# Fitting a helical minibinder to a methyltransferase surface

How can a helix cover an oily patch of protein that is bordered by charged and polar groups? Burying hydrocarbon is generally favorable, but polar groups must give up water to make contacts, and every side chain has to fit the space available. This site poses that problem with leucines and aromatic rings spread over strands, loops and helical turns.

The target is methylated-DNA--[protein]-cysteine S-methyltransferase from Chloroflexota, and the binder has 76 residues. All structures and effects here come from comparing computer predictions, not from measurements.

Target sequence: MASPIYLNVMQTNLLGLIGVAVSPRGFLRLRMFQKNKQAFLSLNEEYREGLYQYSEPETRMYLEQISSYLNQELQVFNLPIDWNSYTEFQREVLEYTLAIPFGETRSYGQVAAAIDRPRASRAVGQAEKRNEVPLVIPCHRVIGSDGSLTGYGGKENTDTKADLLDFEQMILNRGAG

Starting binder: MRKYSPIVERAMSEAREFLKRSRDPEANAALQEELSRLRNGEGMSDEELDDRAEDALELVIIFARRARAQRRERRR

The two are predicted to dock like this:
């Protein structure tokens, strides 16, 4: 039997209505229904009633931390990630991205160099686009070397990315002066 | 009059069917908002309207699962 996937939704101010999908291994998908186009319930052909289950208790920790981050009460997520659907290269990129501190940014080239693949900036950008749990894996902190937000393409990514960076910079600027 | 694509028509139909039976105020508000956006899709491309329809269908699925889970909880 396939492992269950636990679902919930939460309304937020900054990100709109979000959905979370969680497996026993951890955070599987974060969907910002008004903001991004990533599929939330991606395997319709394999969809079965026993696979997808609403669960407040199984999703509570994830939604509480997302809410705390958005309320400026949390800067570091402590949530497991379900890595099962990622390639080895995607995981390398996203694990480095996960470690980028709140309020900091890296270029795609810096990420590529950090994972010992310095010629792979474009592939890093594609791997960041494949991030199924944005915000928690902070792909918004990876930007062009010139400061450009357009490495992913598409206005959806740019708008949300700018909002998250502004949110983090506002807090950093108040603290740093 | 704008002709709706099959996925938009399906989304509106499935949301309407859910709303006939739902007593969940949060789900009802969210799906009524999505229905309004699908009906008032002026200025949206066909692709954008289809994307909104997919969002609505995904929400119907999660809210239907929530309703079923809540019914099972009350029966225990």
């Amino acid at each position: 039997m396939a492992s269950p996937i636990y679902l919930n939704v939460m309304q937020t101010n900054l990100l709109g209505l979000i959905g979370v999908a969680v497996s026993p291994r951890g955070f599987l998908r974060l969907r910002m229904f008004q903001k991004n186009k990533q599929a939330f319930l991606s395997l319709n052909e394999e969809y079965r009633e026993g696979l997808y289950q609403y669960s407040e208790p199984e999703t509570r920790m994830y939604l509480e931390q997302i809410s705390s981050y958005l309320n400026q009460e949390l800067q570091v997520f402590n949530l497991p990630i379900d890595w099962n659907s990622y390639t080895e290269f995607q995981r390398e990129v996203l694990e480095y991205t996960l470690a980028i501190p709140f309020g900091e940014t890296r270029s795609y080239g810096q990420v590529a160099a950090a994972i010992d693949r310095p010629r792979a900036s474009r592939a890093v950008g594609q791997a960041e686009k494949r991030n199924e749990v944005p915000l928690v894996i902070p792909c918004h902190r990876v930007i062009g070397s010139d400061g450009s937000l357009t490495g992913y393409g598409g206005k959806e990514n740019t708008d949300t990315k700018a909002d998250l960076l502004d949110f983090e910079q506002m807090i950093l600027n108040r603290g740093a002066g | 009059m704008r002709k709706y694509s099959p996925i938009v028509e399906r989304a509106m139909s499935e949301a309407r069917e859910f709303l006939k039976r739902s007593r969940d105020p949060e789900a009802n508000a969210a799906l009524q908002e999505e229905l309004s956006r699908l009906r008032n899709g002026e200025g949206m491309s066909d692709e954008e309207l289809d994307d909104r329809a997919e969002d609505a269908l995904e929400l119907v699925i999660i809210f239907a699962r929530r309703a079923r889970a809540q019914r099972r909880e009350r029966r225990r």

The binder initially docks through helix 3, which runs from target Lys37 and Arg31 past Phe33 and Phe40 to Tyr47 and Tyr54. Each design modifies the running best, beginning with this sequence.

## Design 1

In binder helix 3, Ile62 rests on target Val9 and Phe40, while Arg65 hydrogen-bonds to target Tyr47 and lies against Glu49. What do Ile62Val and Arg65Leu do together?

Result: The pair is predicted to strengthen binding and becomes the running best. Val62 keeps target Phe40, Leu65 meets target Tyr52, and binder Glu54 gains target Leu43. Leucine may suit these aromatic surroundings better than a charged group, though neither substitution is tested alone.

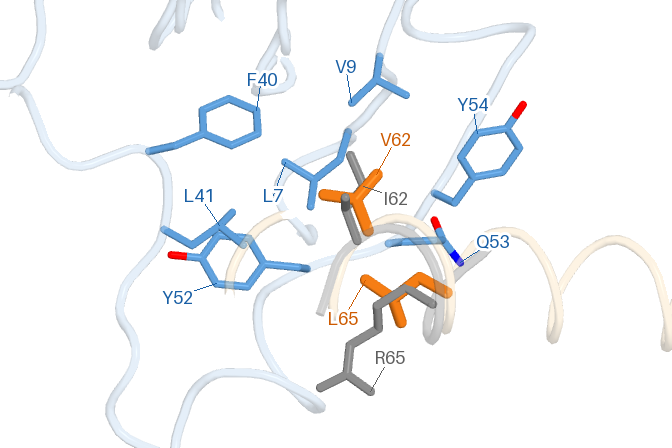
Arg65Leu and Ile62Val near target Val9, Phe40 and Tyr52, with old side chains gray, new ones orange and target residues blue. In every panel, a dashed line is a polar contact in that particular model; some don't hold up in repeat predictions, and the text doesn't count them.

## Design 2

Binder Arg37 in helix 2 hydrogen-bonds to target Gln34, which Arg52 in helix 3 grazes, and Leu65 contacts target Tyr52. How do Arg37Lys, Arg52Lys and Leu65Ile fare?

Result: They underperform in silico. Lys37 loses the hydrogen bond, Lys52 has no lasting contact, and Ile65 trades target Tyr52 for Gln53 and Tyr54. Any of these could contribute.

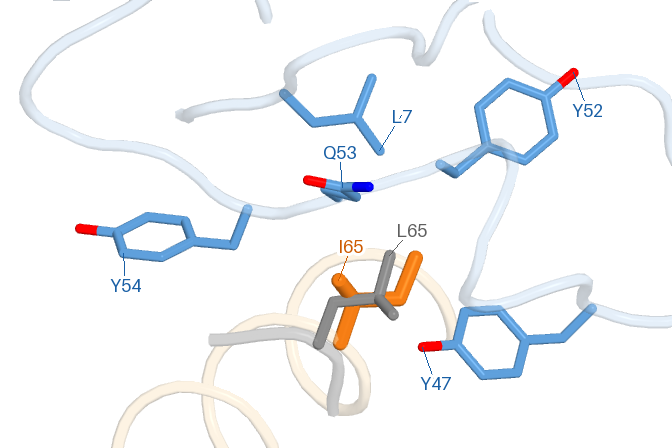
Leu65Ile beside target Tyr52, Gln53 and Tyr54.

## Design 3

Ala30, in binder helix 2, only brushes target Leu17. What follows from Ala30Val?

Result: The calculation favors it, and Val30 is carried forward. Valine packs against target Leu17, its two extra carbons probably closing a small hydrophobic gap. Binder Arg37 stops packing on target Gln34.

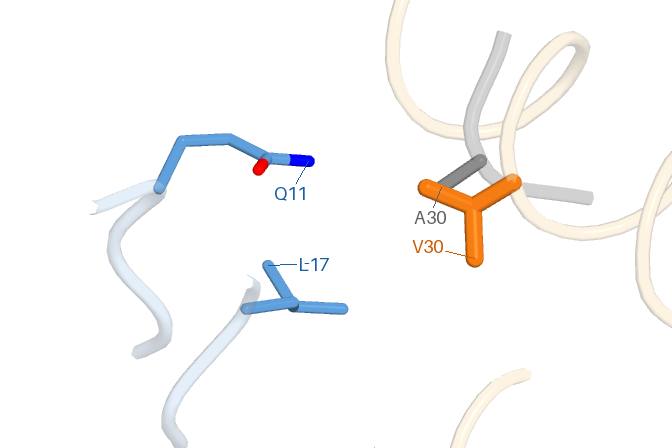
Ala30Val near target Gln11 and Leu17.

## Design 4

Arg10 in binder helix 1 skims target Leu43, and Arg66 in helix 3 leans on target Tyr54. What happens with Arg10Ile and Arg66Ser?

Result: Predicted binding is far weaker. The model cannot place the binder reliably, so there are no new contacts to interpret. Serine may be too short to cover the tyrosine, but Ile10 could equally be responsible.

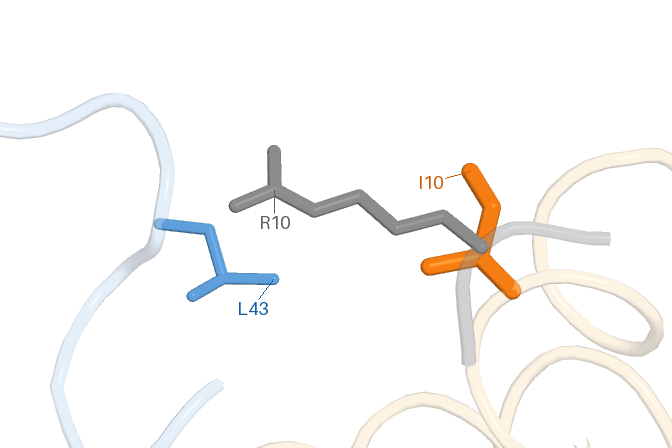
Arg10Ile with target Leu43.

## Design 5

Binder Glu58, midway along helix 3, packs against target Phe40 and Leu41 and hydrogen-bonds to their backbone. How does Glu58Phe compare?

Result: It is disfavored by the calculation. The ring reaches target Leu7, Phe33, Phe40 and Leu43, but the hydrogen bonds vanish and the binder shifts, with Ile61 leaving target Leu41 and Val62 leaving target Phe40. The bulky ring probably displaces the helix.

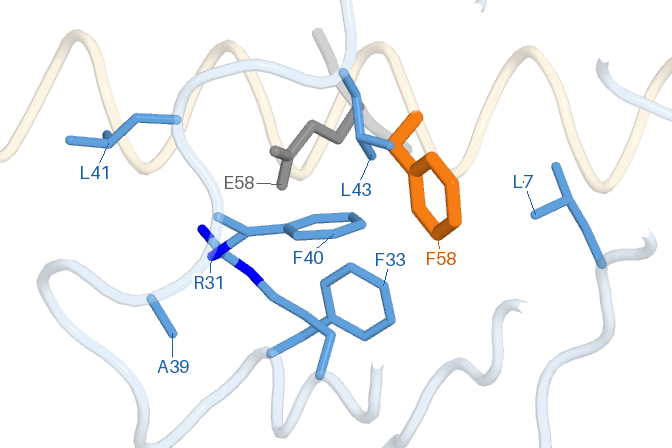
Glu58Phe among target Leu7, Phe33, Phe40, Leu41 and Leu43.

## Design 6

Binder Leu65 sits against target Tyr52. What is the effect of Leu65Thr alone?

Result: This design is predicted to bind more weakly. Thr65 contacts target Gln53 and Tyr54 instead, and binder Glu58 gains target Leu43. Threonine is shorter, polar and branched next to the backbone, so it likely covers the aromatic surface less well and supports the helix poorly.

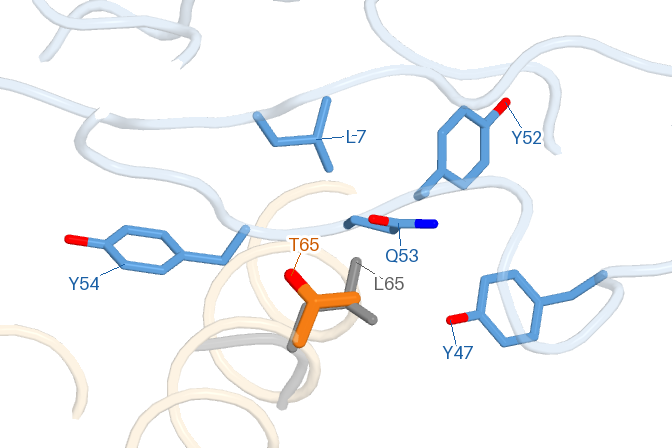
Leu65Thr beside target Tyr47, Tyr52, Gln53 and Tyr54.

## Design 7

Ala64 in binder helix 3 has no persistent target contact. Does Ala64Gly matter?

Result: The prediction is essentially unchanged, and the running best keeps alanine. Gly64 also makes no steady contact, while target Leu43 exchanges binder Leu57 for Glu58. Glycine's usual cost to a helix is not apparent here.

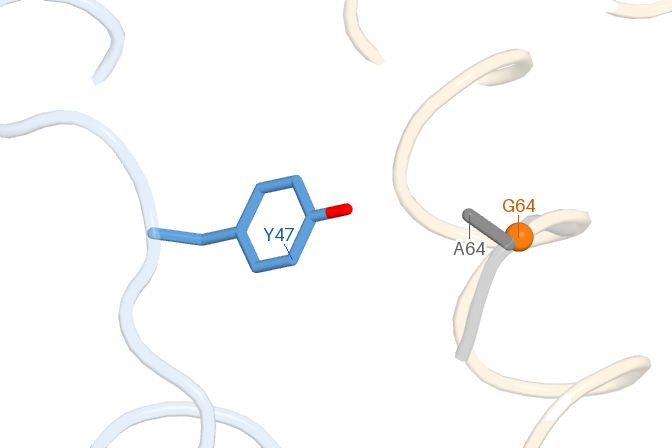
Ala64Gly near target Tyr47.

## Design 8

Glu26 in binder helix 2 grazes target Gln11. In helix 3, Leu59 contacts target Leu17 and Phe33, and Leu65 contacts target Tyr52. What comes of Glu26Asp, Leu59Ile and Leu65Val?

Result: The combination underperforms by a wide margin in silico. Asp26 loses touch, Ile59 keeps both partners, and Val65 moves to target Tyr47, Gln53 and Tyr54. Binder Leu57 and Glu58 lose target Leu43 and Leu41, respectively. Two more side chains branching near the backbone may disturb how the helix sits, but the blame cannot be divided.

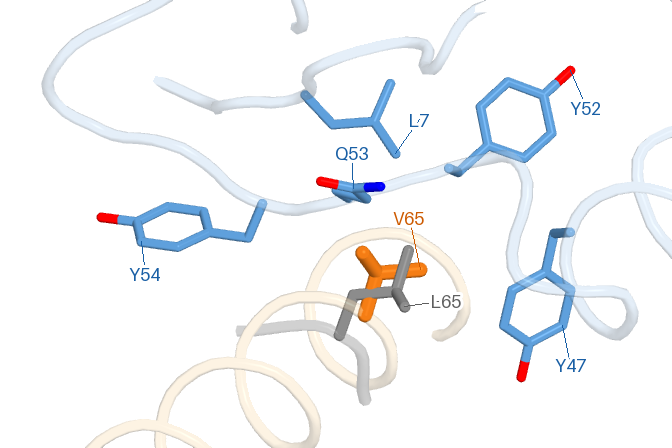
Leu65Val among target Tyr47, Tyr52, Gln53 and Tyr54.

## Design 9

Binder Leu65 touches target Tyr52 in a region rich in tyrosines. How does Leu65Phe fare?

Result: The substitution is predicted to weaken binding. Phe65 keeps target Tyr52 and adds Leu7, Arg48 and Tyr54, so lost partners do not explain the outcome. A rigid ring may fit less comfortably than leucine despite touching more residues.

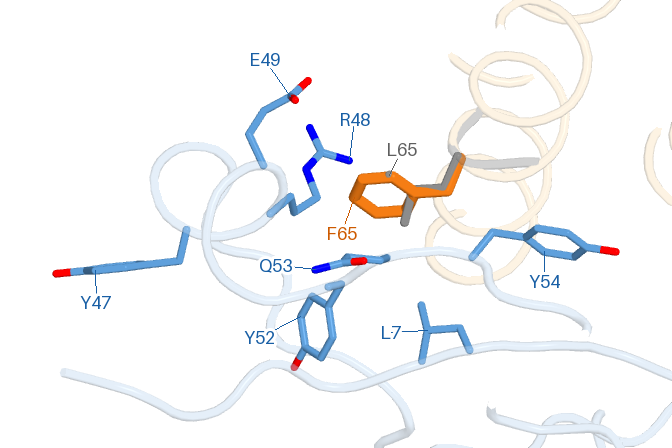
Leu65Phe among target Leu7, Arg48, Tyr52 and Tyr54.

## Design 10

Arg72, near the end of binder helix 3, just reaches target Gln53. What does Arg72His do?

Result: The calculation rates the two about equally, so arginine stays. His72 has no regular partner, suggesting that the original fringe contact contributes little.

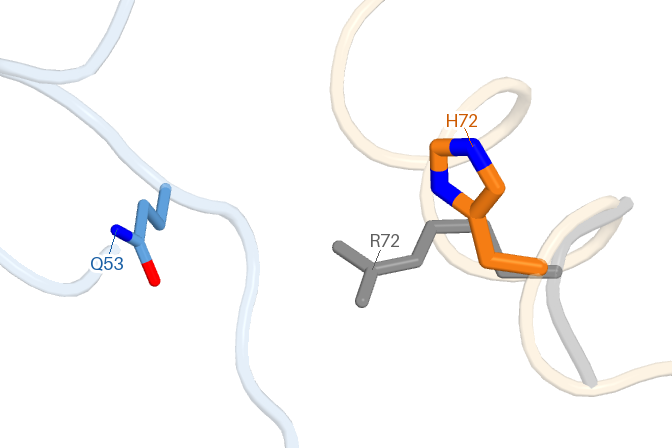
Arg72His near target Gln53.

## Design 11

Binder Glu58 both packs on target Phe40 and Leu41 and hydrogen-bonds to their backbone. What is the outcome of Glu58Ala?

Result: Alanine outperforms glutamate in silico and enters the running best. It keeps both packing partners without the hydrogen bonds. Binder Val62 gains target Leu7, Leu65 gains target Gln53, and Glu14 forms a salt bridge with target Arg48. A methyl group probably lets the helix settle and avoids the cost of stripping water from a carboxylate.

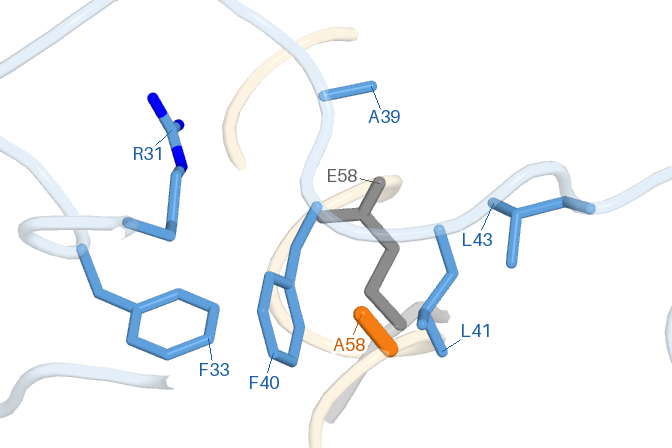
Glu58Ala near target Phe33, Phe40, Leu41 and Leu43.

## Design 12

In binder helix 3, Val62 now rests on target Leu7, and Ala69 lightly touches target Tyr54. How do Val62Thr and Ala69Ile compare?

Result: They are strongly disfavored by the calculation, which finds no trustworthy docking arrangement. A hydroxyl in an oily spot or crowding at the tyrosine could be the cause, but no contacts are available to decide.

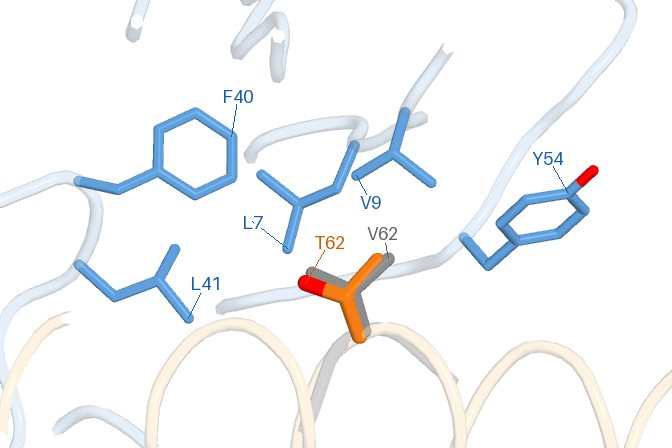
Val62Thr laid onto the earlier design's pose, near target Leu7, Val9, Phe40 and Tyr54.

## Design 13

Binder Glu34 in helix 2 and Arg52 in helix 3 now both hydrogen-bond to target Gln34, while Leu65 spans target Tyr52, Gln53 and Tyr54. What do Glu34Asp, Arg52Glu and Leu65Asn do?

Result: This design is predicted to bind much more weakly. Asp34 and Glu52 lose their hold, Asn65 retains only target Tyr54, and the salt bridge to target Arg48 disappears. The losses at both ends of the interface plausibly add up.

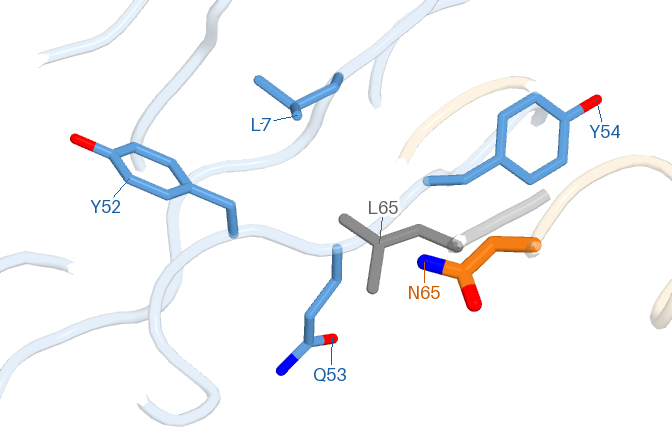
Leu65Asn beside target Tyr52, Gln53 and Tyr54.

## Design 14

Binder Leu59 covers target Leu17 and Phe33, and Leu65 lies along target Tyr52 to Tyr54. What happens with Leu59Met and Leu65Phe?

Result: The pair underperforms in silico. The binder adopts a different pose, with Met59 lacking steady contacts and Phe65 against target Leu7, Asn8, Val9, Tyr47 and Tyr54. This agrees with Design 9, though methionine's share is unknown.

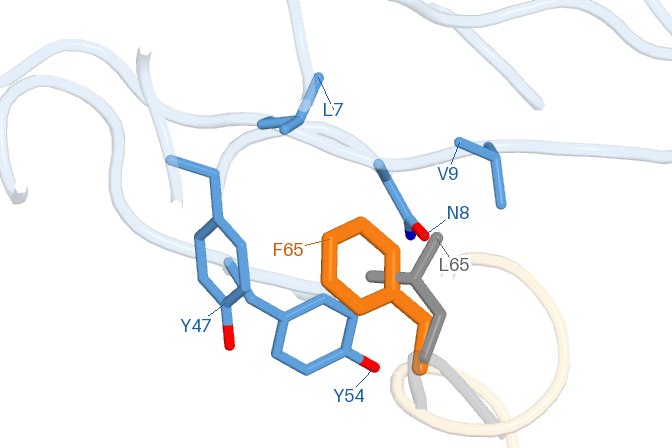
Leu65Phe with the old binder laid onto the new pose, near target Leu7, Val9, Tyr47 and Tyr54.

## Design 15

Binder Ala58 touches target Phe40 and Leu41. How does Ala58Val fare?

Result: Binding is predicted to weaken. Val58 adds target Phe33 and Leu43, but the three contacts gained elsewhere in Design 11 all disappear. Together with the glutamate and phenylalanine results, this suggests that anything larger than a methyl group props the helix out of position.

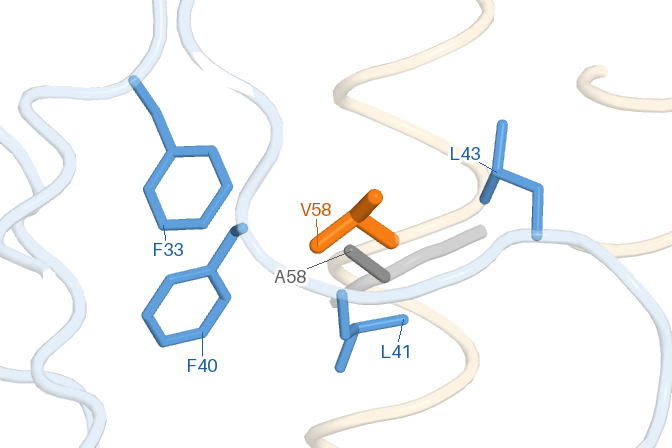
Ala58Val among target Phe33, Phe40, Leu41 and Leu43.

## Design 16

In binder helix 3, Glu54 contacts target Leu43 and Arg66 leans on target Tyr54. Asp55 touches target Phe33 and forms a salt bridge with target Arg31. What follows from Glu54Tyr, Asp55Ile and Arg66Lys?

Result: The design is predicted to bind more tightly and becomes the running best. The pose shifts: binder Tyr54 packs on target Lys37 and Phe40, Ile55 covers target Leu17 and Phe33, and Lys66 keeps target Tyr54. Binder Leu57, Ala58 and Ile61 move onto target Phe40, Phe33 and Leu43, respectively. Added hydrophobic burial probably outweighs the lost salt bridges to target Arg31 and Arg48, although no single substitution can be credited.

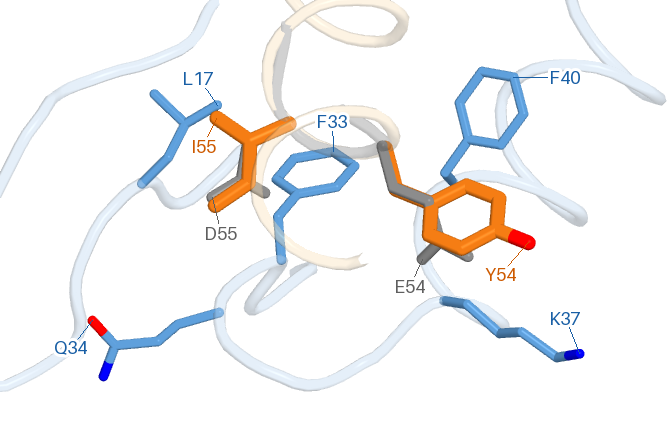
Asp55Ile and Glu54Tyr with the old binder laid onto the new pose, near target Leu17, Phe33, Lys37 and Phe40.

## Design 17

Glu34 in binder helix 2 now has no sustained target contact. What does Glu34Tyr do?

Result: The calculation strongly disfavors it. Tyr34 finds no partner either, and binder Arg10 moves away from the like-charged target Arg48, which would ordinarily help. The contacts do not explain this outcome.

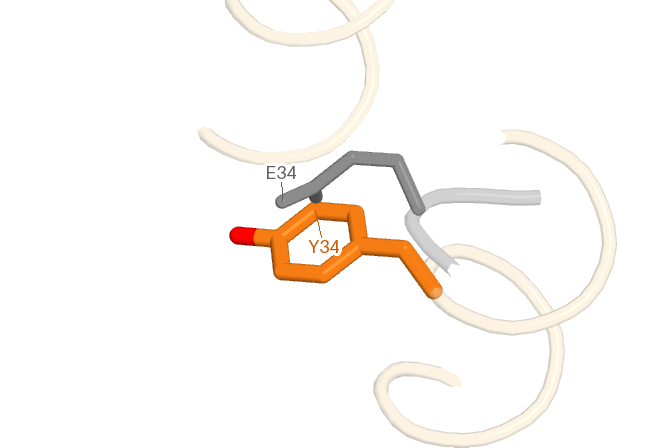
Glu34Tyr with the old binder laid onto the new pose and no target residue close enough to draw.

## What the predictions favor

Design 16 is the overall best, with a confidently modelled interface, and it far outperforms the start in silico. It carries Ala30Val, Glu54Tyr, Asp55Ile, Glu58Ala, Ile62Val, Arg65Leu and Arg66Lys.

Final binder: MRKYSPIVERAMSEAREFLKRSRDPEANAVLQEELSRLRNGEGMSDEELDDRAYIALALVIVFALKARAQRRERRR

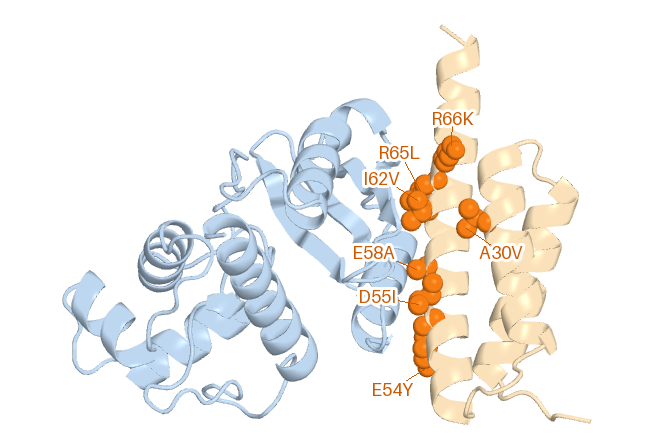
The whole final complex, with the target pale blue, the binder pale orange and side chains that differ from the start as orange spheres.

The predictions favor a largely hydrophobic face on helix 3. At one end, binder Tyr54, Ile55, Leu57 and Leu59 cover target Leu17, Phe33 and Phe40. In the middle, position 58 does best as a small alanine, with Ile61 against target Phe40, Leu43 and Tyr47, and Val62 against target Leu7, Val9 and Tyr54. At the other end, position 65 prefers leucine among the target's three tyrosines, while Lys66 and Ala69 also lie on target Tyr54. Valine at binder position 30 is favored on introduction, though it is not among the final contacts.

The calculations argue against bulk at binder position 58, threonine or phenylalanine at 65, and tyrosine at 34. Isoleucine, valine and asparagine at 65, and threonine at 62, are also suspect, but appear only in combinations. Overall, well-fitted nonpolar side chains are favored here, even at the expense of hydrogen bonds and salt bridges.